Target, archaeal 30S ribosomal protein S15: MARWKTGKRPSKGRRPPAQPQKRIKKLNESRQVHFKYDLSRILSETDLEEGQKNSLTASLLVISTRRGIAEAKEYLKGKVEDGVIDESLYDKITSLLDRYSKWR

Starting binder, a nanobody: QVQLQESGGGLVQAGGSLRLSCAASGRLSSNYDMAWFRQTPGKEREFVAAISSSGGSTLYADSVKGRLTISRGNAKNTVSLQMNVLKPDDTAVYYCAALDFSSGRIEVYWGQGTQVTVSS

The site was helical, with a nonpolar patch (A58, V62, I63) beside two arginines (R66, R67) and a stretch running from E71 to D82. The binder's framework and CDR3 covered the patch, CDR1 and CDR2 faced the arginines, and CDR3 also reached along that stretch. Numbering is sequential along each chain, not by an antibody scheme.

All structures and binding effects here were model predictions, and experiments might show otherwise. Each candidate was made from and compared with the reference, the best design up to that point.

## Candidate 1: L99F/R105Y

In the binder's CDR3, L99 lay against target V62 and I63, while R105 formed a salt bridge with target D82 and touched G78, hydrogen-bonding to its backbone. With these mutations included, the binder was predicted to underperform the reference. F99 added contact with target S59, but Y105 only grazed E74. Losing the charge pair probably mattered.

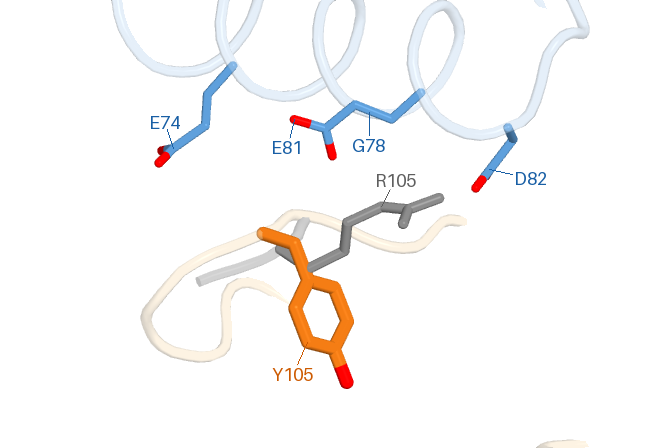
R105Y, with the old side chain in gray, the new one in orange, and target E74, G78, E81 and D82 in blue. Throughout, dashed lines are the polar contacts of just the one model drawn; the text follows the consensus of the predictions, so the two can differ.

## Candidate 2: A50D/L99R

Binder A50, in CDR2, touched target R66, and L99 covered V62 and I63. Given A50D/L99R, the model expected greatly diminished binding. It could not place the binder reliably, so new contacts were unknown. Burying a charge against the nonpolar patch was a plausible cost.

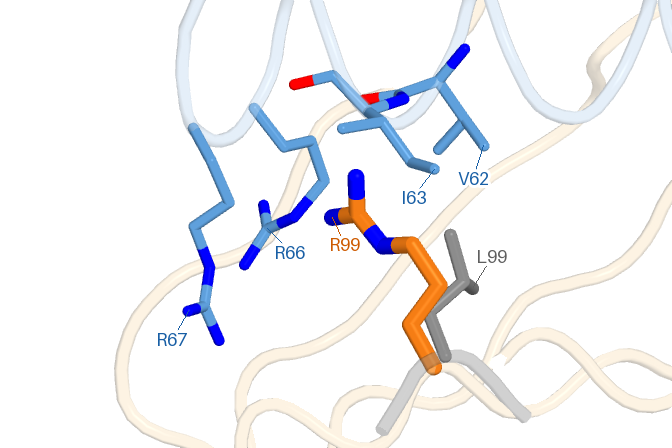
L99R, laid onto the reference pose, near target V62, I63, R66 and R67.

## Candidate 3: D33E/R105Q

Binder D33, in CDR1, formed salt bridges with target R66 and R67, and R105 formed one with D82. The mutant looked like a step backward in the prediction. E33 kept both bridges, whereas Q105 merely touched target G78, making the neutral glutamine the likelier cause.

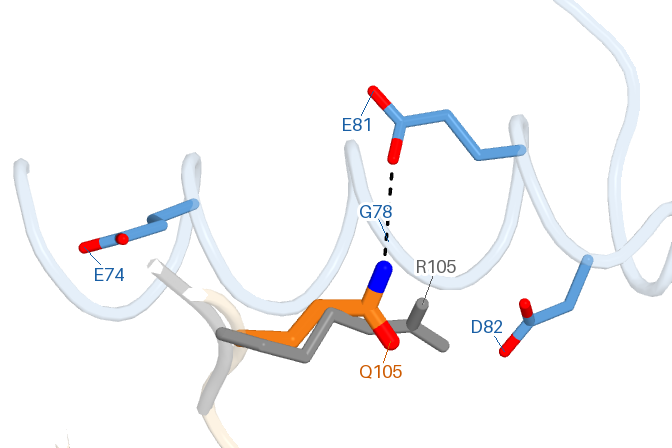
R105Q beside target E74, G78, E81 and D82.

## Candidate 4: Y32E/L99F/I106R

Binder Y32 grazed target R67, L99 covered V62 and I63, and I106 rested on E71, E74 and Y75. These mutations sharply lowered predicted affinity. E32 found no lasting partner, F99 again reached target S59, and R106 kept its neighbors while adding a salt bridge to E71. The contacts did not explain the loss.

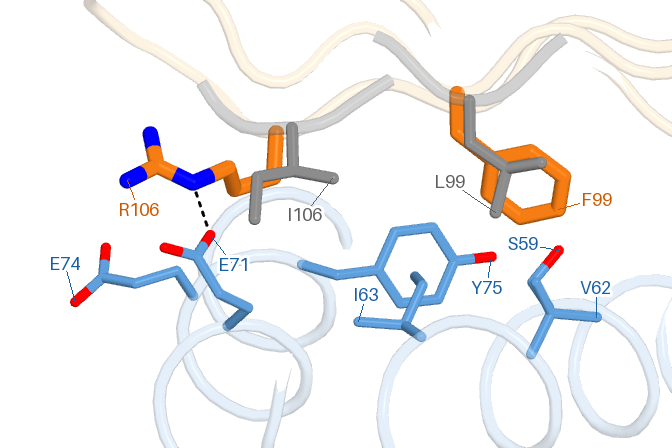
I106R and L99F against target S59, V62, I63, E71, E74 and Y75.

## Candidate 5: D33S/F101S/G104P

Binder D33 paired with both target arginines, F101 lay against I63 and R67, and G104 brushed E74. Carrying all three mutations, the binder was expected to fall far short of the reference. No dependable complex emerged. The serines removed a charge and an aromatic surface, and proline restricted the backbone; any of these could have contributed.

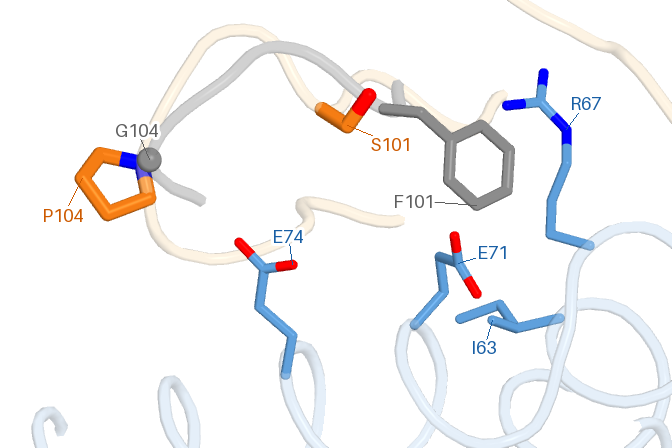
F101S and G104P, laid onto the reference pose, near target I63, R67, E71 and E74.

## Candidate 6: L99I/I106V

Binder L99 covered target V62 and I63, and I106 met E71, E74 and Y75. Given these mutations, the model expected improved binding, and this candidate became the reference.

Both new residues kept those partners. Binder D33 gained packing against target R66, although R105 lost its hydrogen bond to G78 and binder E107 came near the like-charged target D82. Compact, beta-branched side chains may have seated the loop better, but neither mutation was tested alone.

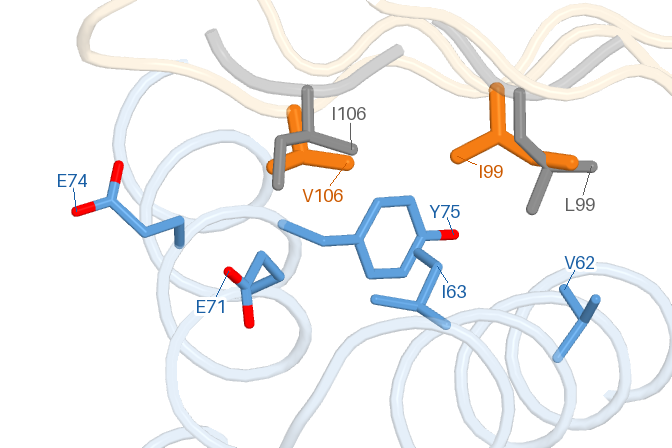
I106V and L99I against target V62, I63, E71, E74 and Y75.

## Candidate 7: R105T/V106I

Binder R105 now touched target G78 and paired with both E81 and D82, while V106 met E71, E74 and Y75. The mutant looked like a large step backward in the model. The restored I106 kept valine's partners, but T105 only skimmed target E74. Short and neutral, threonine could not replace the salt bridges, which probably explained much of the drop.

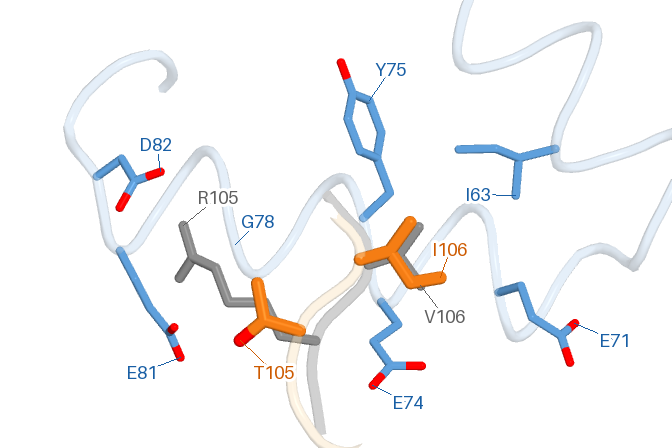
V106I and R105T among target I63, E71, E74, Y75, G78, E81 and D82.

## Candidate 8: G104A/R105Y

Binder G104 brushed target E74, and R105 engaged G78, E81 and D82. Together the mutations cut predicted affinity steeply. A104 still brushed E74, Y105 retained only G78, and binder D33 lost its packing against target R66. Again, the acidic pair seemed to need a positive partner.

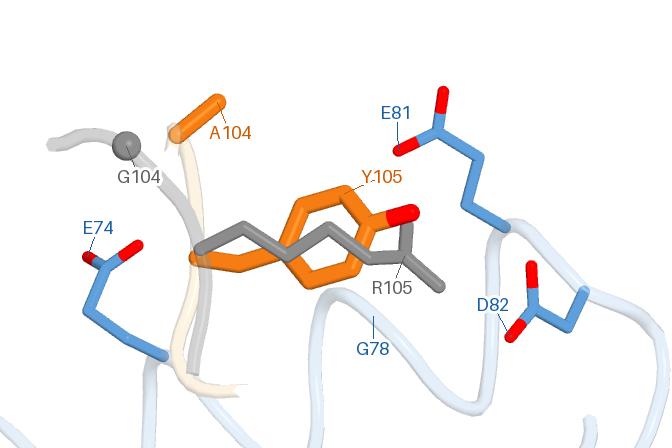
R105Y and G104A near target E74, G78, E81 and D82.

## Candidate 9: N31F/S57I/V106N

Binder N31 hydrogen-bonded to target R67, S57 in CDR2 did so to R66, and V106 sat against E71, E74 and Y75. With this trio included, the binder was predicted to trail the reference by a wide margin. Its placement was uncertain. Nonpolar groups had replaced two hydrogen-bonding side chains and an amide had replaced a nonpolar one, so several mismatches were possible.

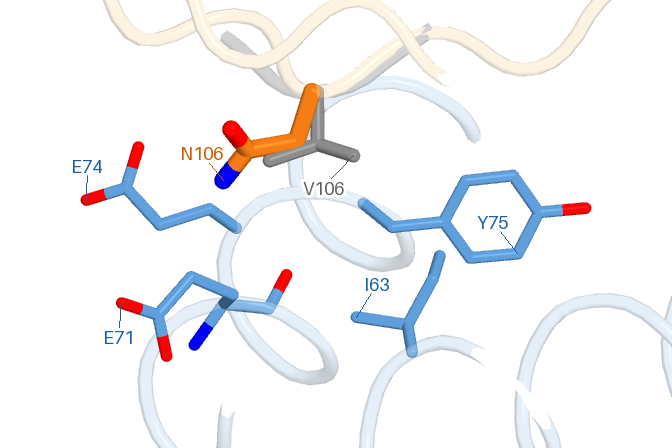
V106N, laid onto the reference pose, near target I63, E71, E74 and Y75.

## Candidate 10: T58N/F101L

Binder T58 had only glancing contact with target R66, while F101 spanned I63, R67 and E71. For this pair, the model expected diminished binding. N58 remained peripheral, and L101 no longer reached target I63, although binder V108 picked up that contact. Binder S57 also lost a hydrogen bond to target R66. Leucine perhaps filled the space less well than a flat ring.

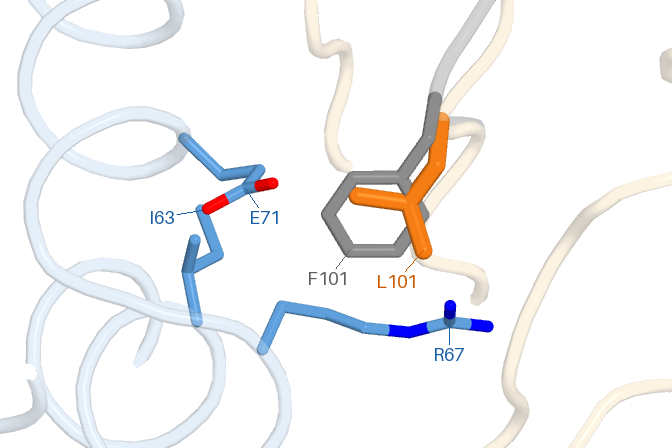
F101L beside target I63, R67 and E71.

## Candidate 11: N31D/D33E

In CDR1, binder N31 hydrogen-bonded to target R67, and D33 paired with R66 and R67. The mutant looked like an improvement in the prediction and became the reference.

D31 turned the hydrogen bond into a salt bridge, and E33 kept both of aspartate's bridges. Binder R105 regained its hydrogen bond to the target's G78 backbone, and framework W110 gained one to target S59. Extra negative charge beside the arginines was a likely benefit, though the two mutations shared the credit.

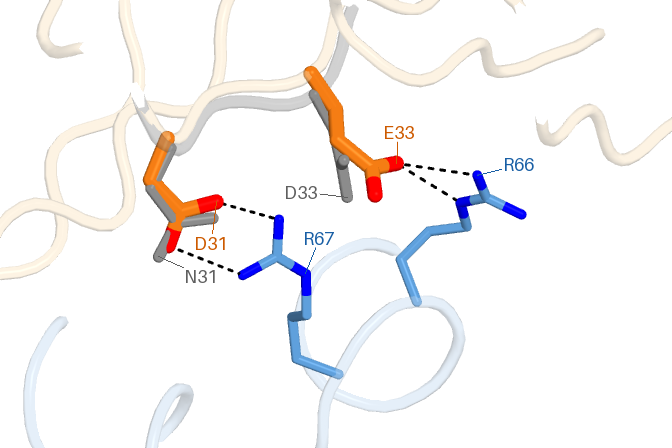
D33E and N31D facing target R66 and R67.

## Candidate 12: F101Y/V108L

Binder F101 spanned target I63, R67 and E71, and V108, also in CDR3, touched S59 and Y75. These mutations lowered predicted affinity. Y101 lost target I63 and L108 lost Y75. The bridge from binder E33 to target R67 also disappeared, as did W110's hydrogen bond to S59. Slightly larger side chains may have disturbed a close fit.

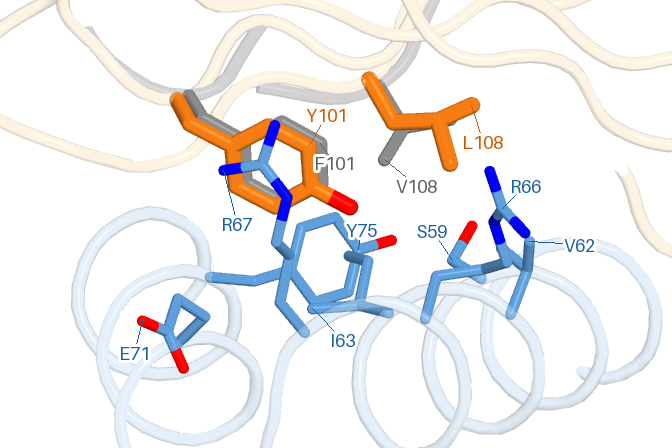
F101Y and V108L among target S59, V62, I63, R66, R67, E71 and Y75.

## Candidate 13: T58D/F101Y/V106H

Binder T58 grazed target R66, F101 met I63, R67 and E71, and V106 now touched I63, E71 and Y75. With these mutations present, the binder was expected to underperform the reference by far.

D58 stayed marginal, Y101 lost target E71, and H106 traded I63 and Y75 for a hydrogen bond to E74. Binder E33 lost its bridge to target R67, F47 left V62, and R105 lost its hydrogen bond to G78. One new polar contact apparently could not offset so much disruption.

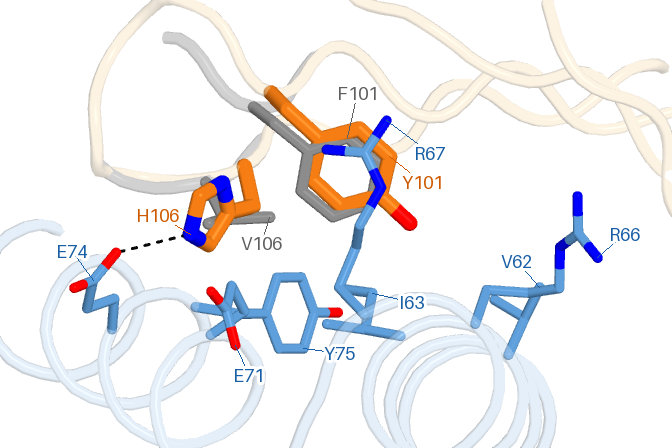
V106H and F101Y among target V62, I63, R66, R67, E71, E74 and Y75.

## Candidate 14: S52W/F101S

Binder S52, in CDR2, skimmed target R66, while F101 rested against I63, R67 and E71. Given this pair, the model expected much weaker binding. S101 scarcely reached target R67, which instead met binder W52 and I99 and lost its bridges to D31 and E33. Binder F47 also left target V62. Removing one ring and adding another elsewhere seemed to draw R67 away from its acidic partners.

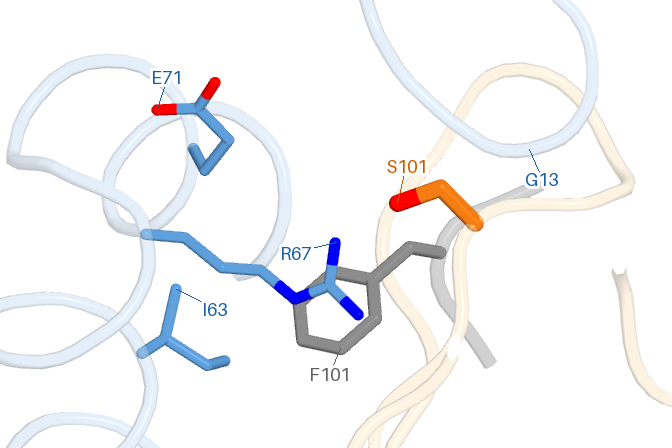
F101S near target G13, I63, R67 and E71.

## Candidate 15: R105T/V106T

Binder R105 engaged target G78, E81 and D82, and V106 touched I63, E71 and Y75. In the model, this mutant looked like a major setback. T105 only grazed target E74, while T106 kept I63 and Y75 but lost E71. Since threonine resembles valine in shape, the missing salt bridges were the stronger suspect.

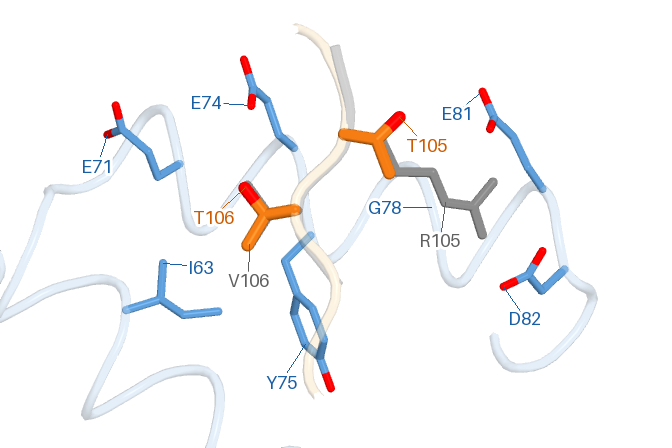
V106T and R105T among target I63, E71, E74, Y75, G78, E81 and D82.

## Candidate 16: A50K/V106D

Binder A50 touched target R66, and V106 lay against I63, E71 and Y75. The mutations greatly reduced predicted affinity, and the model settled on no reliable arrangement. Charge repulsion was plausible at both positions: lysine would face target R66, and aspartate would sit near E71 and E74.

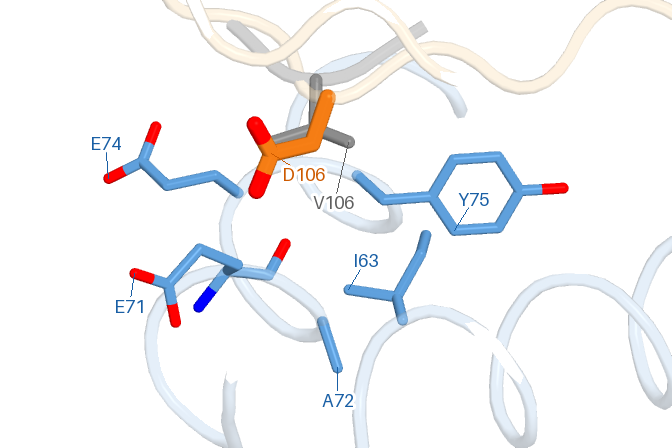
V106D, laid onto the reference pose, near target I63, E71, A72, E74 and Y75.

## Candidate 17: A50L/S53E/S103P

Binder A50 touched target R66, whereas S53 in CDR2 and S103 in CDR3 had no consistent target contact. With all three mutations included, the binder was predicted to outbind the reference, and it took that place.

L50 still lay against target R66, and neither E53 nor P103 found a steady partner. Binder S57's backbone hydrogen bond and L59's contact with R66 were lost, along with R105's hydrogen bond to target G78. The contacts did not account for the gain. Leucine may have covered more of the arginine's hydrocarbon stem, or proline may have stiffened CDR3.

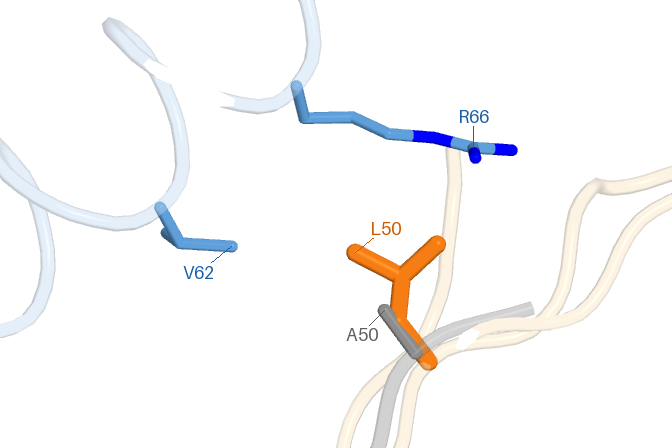
A50L beside target V62 and R66.

## The final design

Candidate 17 was the best overall, with a confidently modelled interface and far better predicted binding than the start. It carried N31D/D33E/A50L/S53E/L99I/S103P/I106V.

Final sequence: QVQLQESGGGLVQAGGSLRLSCAASGRLSSDYEMAWFRQTPGKEREFVALISESGGSTLYADSVKGRLTISRGNAKNTVSLQMNVLKPDDTAVYYCAAIDFSPGRVEVYWGQGTQVTVSS

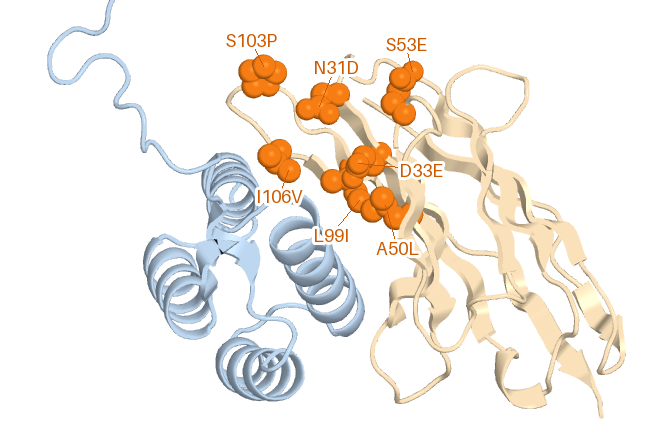
The whole final complex, with the target in pale blue, the binder in pale orange and side chains that differ from the start as orange spheres.

The predictions favored a nonpolar center flanked by complementary charges. Binder I99, F101, V106 and V108 covered target S59, V62, I63 and Y75 between them, supported by framework F37, F47 and W110 over S55, A58 and V62. On one flank, target R66 and R67 were best served by acids at binder 31 and 33, with nonpolar L50 and hydrogen-bonding S57 alongside. On the other, target E81 and D82 called for arginine at binder 105; every candidate that replaced it fared worse. Salt bridges from binder E44 to target K36 and from E107 to K79 completed the edges, though neither was tested.

Because mutations always came in groups, the warnings were inferences too. The predictions favored keeping R105 and F101, using compact aliphatic residues at binder 99, 106 and 108, and avoiding charge at 50 or 99, an aromatic ring at 99, and polar or charged side chains at 106.